# Side-chain changes in a minibinder against an Fe2OG dioxygenase domain

A lysine on an exposed helix marked the middle of this site, offering both a positive charge and a long hydrocarbon stem. The target was an Fe2OG dioxygenase domain-containing protein from the Bacteroidota/Chlorobiota group, and the binder was a helical protein of 92 residues. All structures and binding effects were computed rather than measured.

Target sequence: MQTKTNNLPRHGATSLLLNREEVDLFLDYLVETEPEPARIHQQGEKTEEKSIRDAEIRFIDEKQTRLYKILNKIAISANKYFKYDINGIEKAQIITYKAPSNGYQYHMDIGAEGTPANRKISMSLLLNDDFEGGEICFRYNENEMCKRPETGEAVIFSSFLSHKVKPITKGERFVVVAWFTGPPFR

Starting binder: MKKDDFFDSFLSLAEQQEGILSKYNKNKSSGDDAVKAKAIRELNQVFVQLFELYEALEEEDDKDEDIKELMKLADDRMDVVLDAKYIVKYKQ

Structure prediction before any mutation:
Amino acid sequence: MQTKTNNLPRHGATSLLLNREEVDLFLDYLVETEPEPARIHQQGEKTEEKSIRDAEIRFIDEKQTRLYKILNKIAISANKYFKYDINGIEKAQIITYKAPSNGYQYHMDIGAEGTPANRKISMSLLLNDDFEGGEICFRYNENEMCKRPETGEAVIFSSFLSHKVKPITKGERFVVVAWFTGPPFR
Amino acid sequence: MKKDDFFDSFLSLAEQQEGILSKYNKNKSSGDDAVKAKAIRELNQVFVQLFELYEALEEEDDKDEDIKELMKLADDRMDVVLDAKYIVKYKQ
């Protein structure tokens, strides 16, 4: 896997590029499955709130061992950079943002009520490029850095980094999201 | 790393994976969550080492047919490890 760090925070984020065969395995799963509306955690309530997260979800069943082989390889390669204590992978998802979509507002994958405390490394793997908008953005101190990944590019970051997805204005954005887990940060 | 060392490493990892599942099957009737957790942790370690072996083979300058075959064996064994984890997590 090739490392790419353009337009990413210098601390706590990196990226890897998958080959076409690996991307196609995820796309095959996407075509064969049906999504459901994405939800967020708000004050102990799971709800659909398009102004905060405007997307659809496909869960990747753990019996999809060919897909989880790819995810485990990503976790091991990425953790050469992070060097966190990692012992698992939360059930992964394929997320669809269909235009018009407000994307996903700034959030962290840990720290909010109801979010899993054991998330350590977050991954966003882009599956296609035939959409407009949808850049992933990070804020670090008062700076914002936005990136439009390549198809097959996994953006990988510490789960405590605040990030968002810009609105999708045309087409559909397909992305695999995964969380590599371990003992909570100390 | 010489080809014999690579092959010995693969065999050791394959034997470890088979041993982990055999030990889990002998102890699973206890109903102890620690037995399941231990098997999962050990299978994760085997997966990591198989991938490291695969990477080492991939870095060889001259990949003859023996190296290519061993890369496939390591990659296929990673699938076997994940199937074993699924069995431990979800089947009796």

The central lysine was target Lys69. Its helix also carried Thr65, Arg66, Tyr68, Asn72, Lys73, Ile76 and Lys80, with Glu62 and Lys63 in a loop at one end and Ile86, Asn87 and Gly88 just beyond the other. The binder faced this surface with its second and third helices. Each variant was made from, and compared with, the best design so far, called the incumbent.

## The central lysines and the binder's periphery

The first variant combined F47Y and D75W. Binder Phe47 had packed against target Lys69, Asn72 and Ile76, while Asp75 formed salt bridges with Lys69 and Lys73. Under these changes, predicted affinity fell steeply, and no reliable pose emerged. Tryptophan could not replace the charge pairing, and the tyrosine hydroxyl may have crowded a packed position.

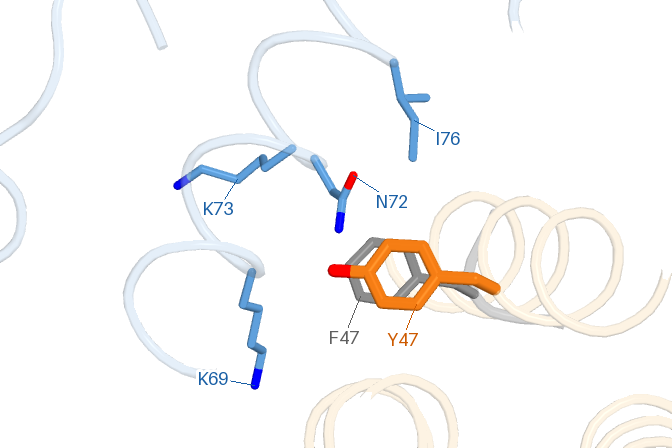
F47Y beside target Lys69, Asn72, Lys73 and Ile76, with the old side chain gray, the new one orange and target residues blue. Only one of the repeated predictions is pictured each time, with dashes for its possible hydrogen bonds; the description keeps to bonds found in a majority of the models.

G19N and D66E altered binder Gly19 in the first helix and Asp66 in the third, neither in steady contact with the target. The resulting binder was predicted to be about as tight as the incumbent. The new side chains also stayed clear of the target, which probably explained the indifference, and neither was kept.

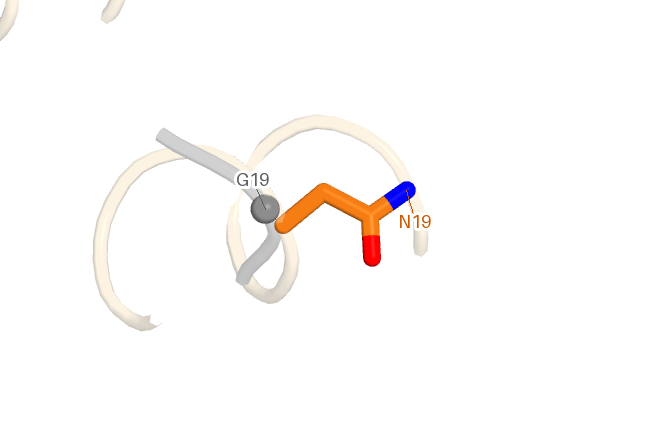
G19N, with no target residue near enough to draw.

R41V replaced a second-helix arginine that had no stable target contact. After this change, modelled affinity was essentially the same. Valine made no contact either, and the arginine was retained.

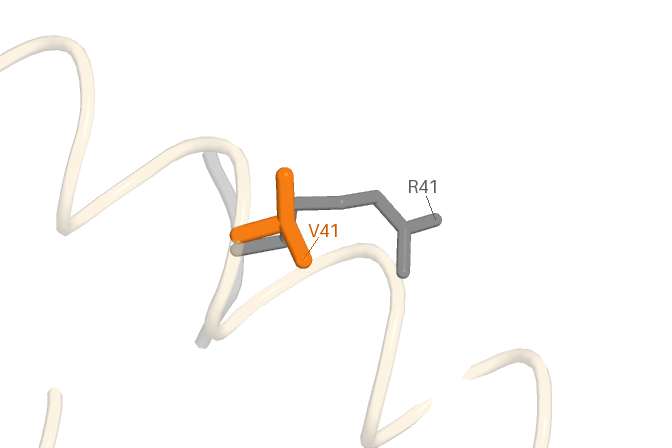
R41V, with no target residue within drawing range.

N44R and F47D came together. Binder Asn44 had hydrogen-bonded to the backbone of target Asn87, and Phe47 lay on Lys69, Asn72 and Ile76. Under this pair, computed affinity dropped sharply and the binder could not be placed with confidence. Despite the nearby lysine, aspartate was plausibly a poor substitute for a ring covering nonpolar surface, although the arginine may also have contributed.

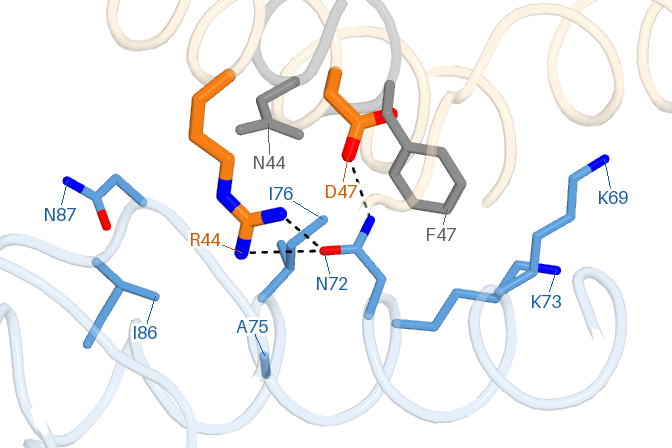
F47D and N44R near target Lys69, Asn72, Ile76, Ile86 and Asn87.

## Thr65, Ile76 and the Glu62 loop

D83Q changed a third-helix aspartate that had hydrogen-bonded to target Thr65. This binder was predicted to be far tighter than the incumbent and replaced it. Gln83 packed against Thr65 instead of hydrogen-bonding to it. A longer, neutral side chain may have suited the threonine better, but that modest difference did not readily explain so large a gain.

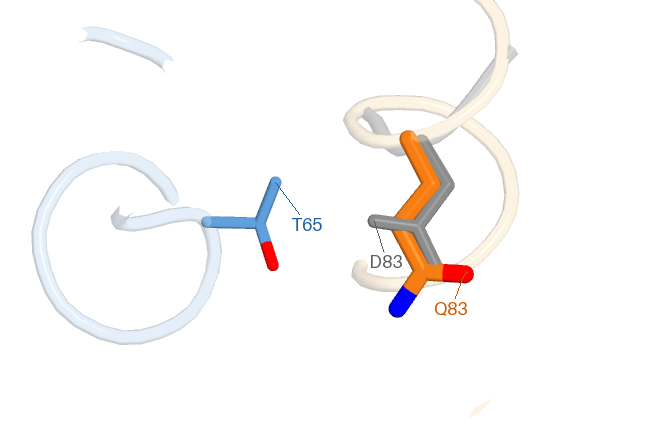
D83Q beside target Thr65.

The next variant carried V48W, F51L and Y90K. Binder Val48 had touched target Ile76, Phe51 had covered Lys73 and Ile76, and Tyr90 had both packed against and hydrogen-bonded to Glu62. After these changes, predicted affinity was much lower, with no dependable pose. Enlarging one side chain and shrinking its neighbor may have spoiled the fit around Ile76, and the loss of the tyrosine could have added to the cost.

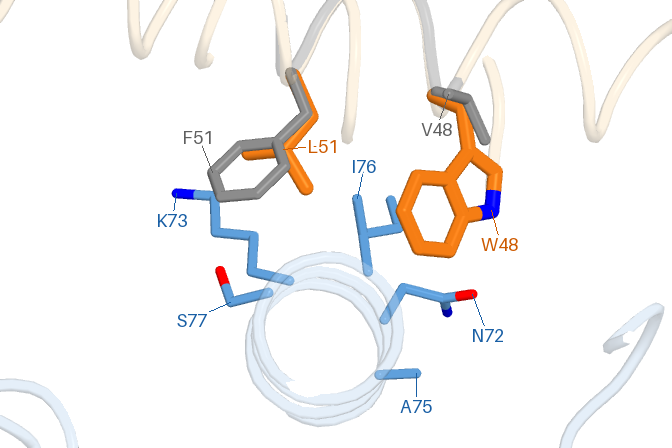
V48W and F51L, laid onto the earlier design's pose, near target Asn72, Lys73, Ile76 and Ser77.

M78N and Y86R affected binder Met78, which rested on target Lys69 and Lys73, and binder Tyr86, which rested on Glu62 and Lys63. Under these changes, modelled affinity declined greatly and the pose was uncertain. Asparagine was probably too short and polar to cover the lysine stems, while arginine would have brought positive charge near Lys63.

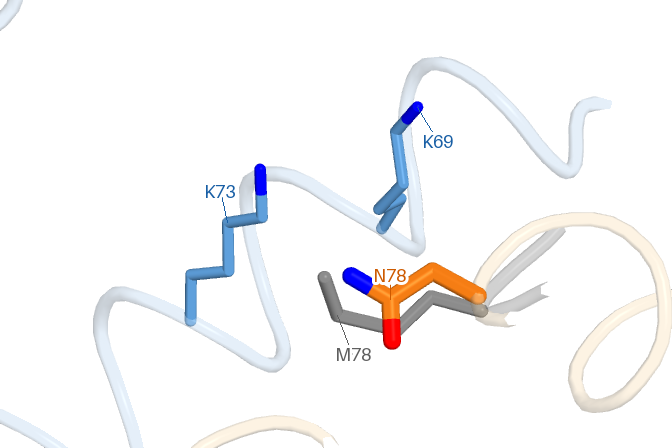
M78N, laid onto the earlier design's pose, with target Lys69 and Lys73.

D75E was paired with Y90L. In the incumbent, binder Asp75 packed on target Lys69 and paired with both central lysines, and Tyr90 engaged Glu62. The resulting binder was predicted to be far looser. Glu75 preserved the aspartate's contacts, whereas Leu90 had no lasting contact with the target. This pointed toward the missing tyrosine, though a cost from the longer acid could not be excluded.

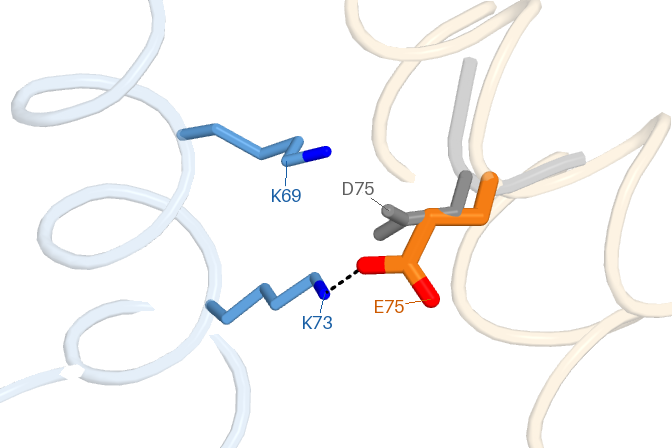
D75E facing target Lys69 and Lys73.

## Along the target helix

E55Q, D79T and L82D were introduced together. Binder Glu55 had formed a salt bridge with target Lys80, Asp79 had packed and paired with Lys69, and Leu82 had nestled among Thr65, Tyr68 and Lys69. Afterward, computed affinity was far lower and no convincing complex formed. The variant removed acids facing lysines and put a charge into a packed position, any of which could have been costly.

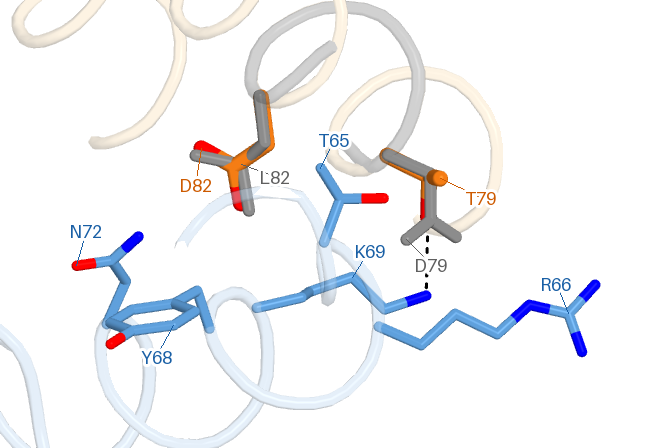
L82D and D79T near target Thr65, Arg66, Tyr68, Lys69 and Asn72.

D66E returned, this time with D79E. Binder Asp66 lay away from the interface, and Asp79 contacted target Lys69. Under this pair, predicted affinity rose, and both changes were carried forward. Glu79 kept the salt bridge, hydrogen-bonded to Thr65, and packed on Thr65 and Arg66. Its extra reach was the likelier cause, since Glu66 still touched nothing on the target, but D79E was never tested alone.

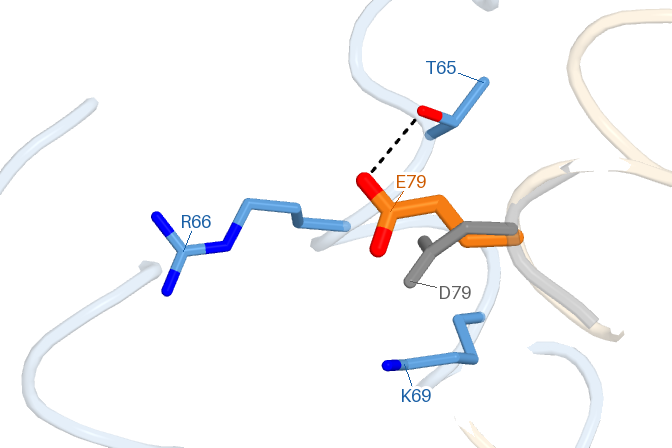
D79E with target Thr65, Arg66 and Lys69.

F51Y and L82F enlarged binder Phe51, on target Lys73 and Ile76, and Leu82, on Thr65, Tyr68 and Lys69. This binder was expected to be much looser than the incumbent. Tyr51 kept the same partners, but Phe82 traded Thr65 for Asn72. Binder Phe47 gained contact with Lys73, and Glu79 lost its salt bridge to Lys69. The added bulk seemed to have disturbed the arrangement around the central lysine.

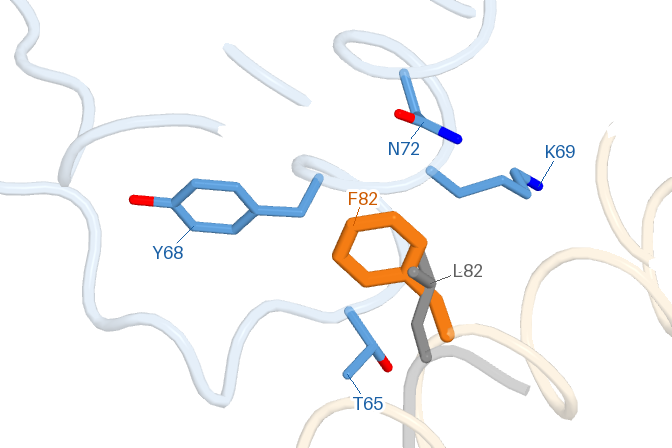
L82F among target Thr65, Tyr68, Lys69 and Asn72.

## Ile76 and the Asn87 edge

E52Y replaced a second-helix glutamate with no consistent target contact. After this change, predicted affinity was about the same. Tyr52 did reach target Ile76, but more cover on an already covered residue apparently added little, and the change was dropped.

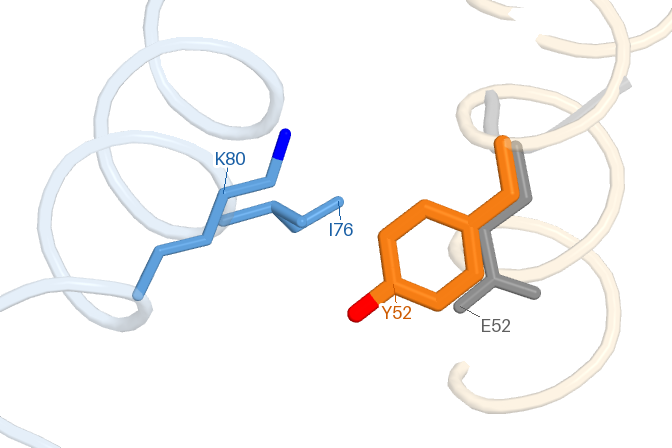
E52Y near target Ile76 and Lys80.

A14V, N44Y and V48I formed one variant. Binder Ala14 was outside the interface, Asn44 bonded to the backbone of target Asn87, and Val48 touched Ile76. Under these changes, modelled affinity went up, and the variant became the incumbent. Tyr44 hydrogen-bonded to target Asn72 and packed on Asn72, Ile86, Asn87 and Gly88. Ile48 stayed on Ile76, and Val14 made no contact.

Elsewhere, binder Gln45 gained a hydrogen bond to the backbone of target Ile86, binder Lys85 paired with Glu62, and Glu79 packed on Lys69 but lost its hydrogen bond to Thr65. The tyrosine's broad footprint offered a plausible explanation for the gain, though no change was isolated.

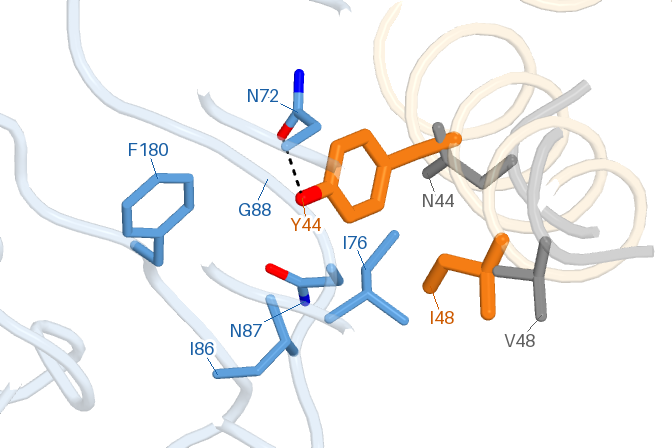
N44Y and V48I with target Asn72, Ile76, Ile86, Asn87, Gly88 and Phe180.

## Around Lys69 and Lys73

F47Y, D75T and M78V all altered neighbors of target Lys69. Binder Phe47 had also touched Asn72 and Ile76, while Asp75 and Met78 also engaged Lys73. The resulting binder was predicted to be far looser and lacked a reliable pose. Threonine removed a charge and valine shortened the cover over the lysines. Both are also β-branched, which tends to disfavor helices.

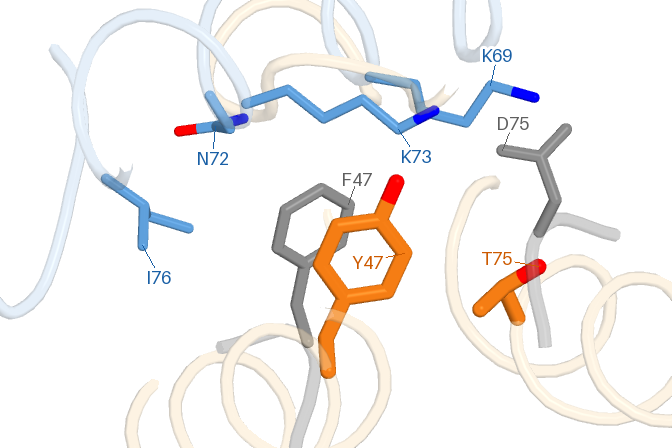
F47Y and D75T, laid onto the earlier design's pose, near target Lys69, Asn72, Lys73 and Ile76.

D75Q alone replaced the binder aspartate that bridged target Lys69 and Lys73. After this change, computed affinity was much lower, and the binder had no well-defined placement. Glutamine remained polar but was neutral and longer, which suggested that hydrogen bonding could not stand in for a compact carboxylate between the lysines.

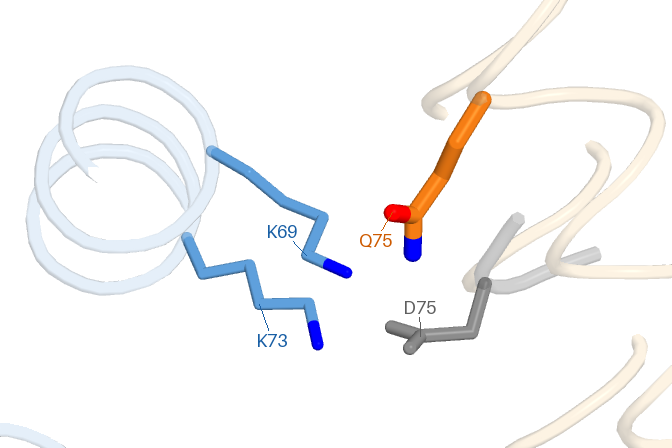
D75Q, laid onto the earlier design's pose, beside target Lys69 and Lys73.

F51Q, D75E and E79W were then combined. Binder Phe51 had covered target Lys73 and Ile76, Asp75 had bridged the lysines, and Glu79 had paired with Lys69 while packing on it, Thr65 and Arg66. Under these changes, predicted affinity fell markedly, leaving no trustworthy pose. Lost nonpolar cover and a lost acid were both plausible causes, and glutamate at position 75 again could not be judged separately.

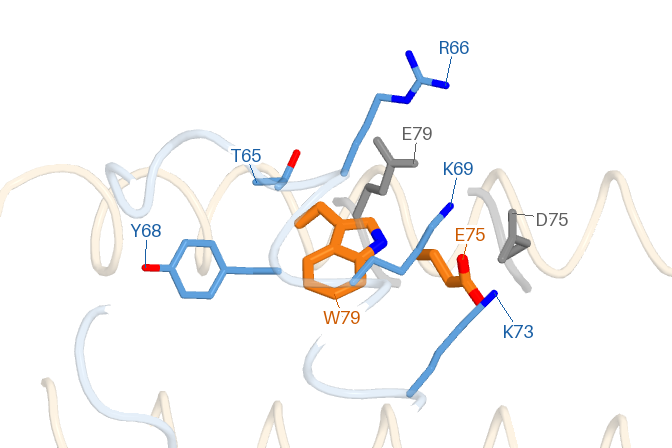
E79W and D75E, laid onto the earlier design's pose, near target Thr65, Arg66, Tyr68, Lys69 and Lys73.

Q45W, E79W and L82N altered binder Gln45, which bonded to the backbone of target Ile86, Glu79, which paired with Lys69, and Leu82, which packed on Thr65, Tyr68 and Lys69. This binder was modelled as far looser than the incumbent and could not be confidently positioned. Bulky rings had replaced polar partners and an amide had replaced a nonpolar one, so several mismatches may have combined.

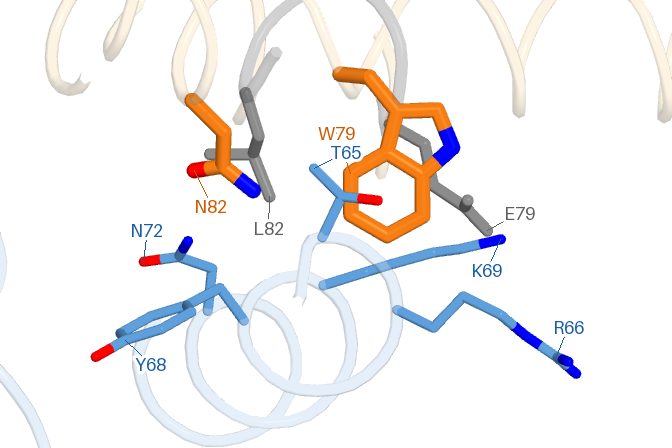
E79W and L82N near target Thr65, Arg66, Tyr68, Lys69 and Asn72.

## What the target favored

The best design carried A14V, N44Y, V48I, D66E, D79E and D83Q. It had a confidently modelled interface and was predicted to bind far more tightly than the starting binder.

Final binder: MKKDDFFDSFLSLVEQQEGILSKYNKNKSSGDDAVKAKAIRELYQVFIQLFELYEALEEEDDKDEEIKELMKLADDRMEVVLQAKYIVKYKQ

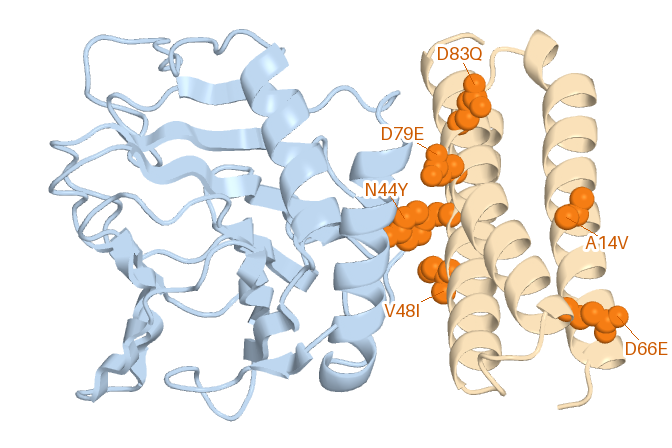
The final complex, with the target pale blue, the binder pale orange and side chains differing from the start as orange spheres.

The predictions favored meeting target Lys69 and Lys73 with both charge and nonpolar cover. Binder Asp75 and Glu79 supplied the acids, with the clearest evidence at position 75. Phe47, Met78, Phe51 and Leu82 covered the lysine stems, and the phenylalanines joined Ile48 over target Ile76. Binder Glu55 paired with Lys80 farther along the helix.

At one edge, the predictions favored binder Tyr44 against target Asn72 and the Ile86–Gly88 segment, supported by Gln45 and Arg41. At the other, binder Tyr86, Tyr90, Lys85 and Lys89 surrounded target Glu62. Glutamine was preferred to aspartate at binder position 83, although it made no steady contact in the final complex.

The predictions argued against neutralizing the acids facing the lysines, placing polar or much bulkier side chains in the nonpolar patch, and removing the tyrosines near Glu62. Most of these cautions rested on combined changes, so they applied more firmly to groups of positions than to any single one.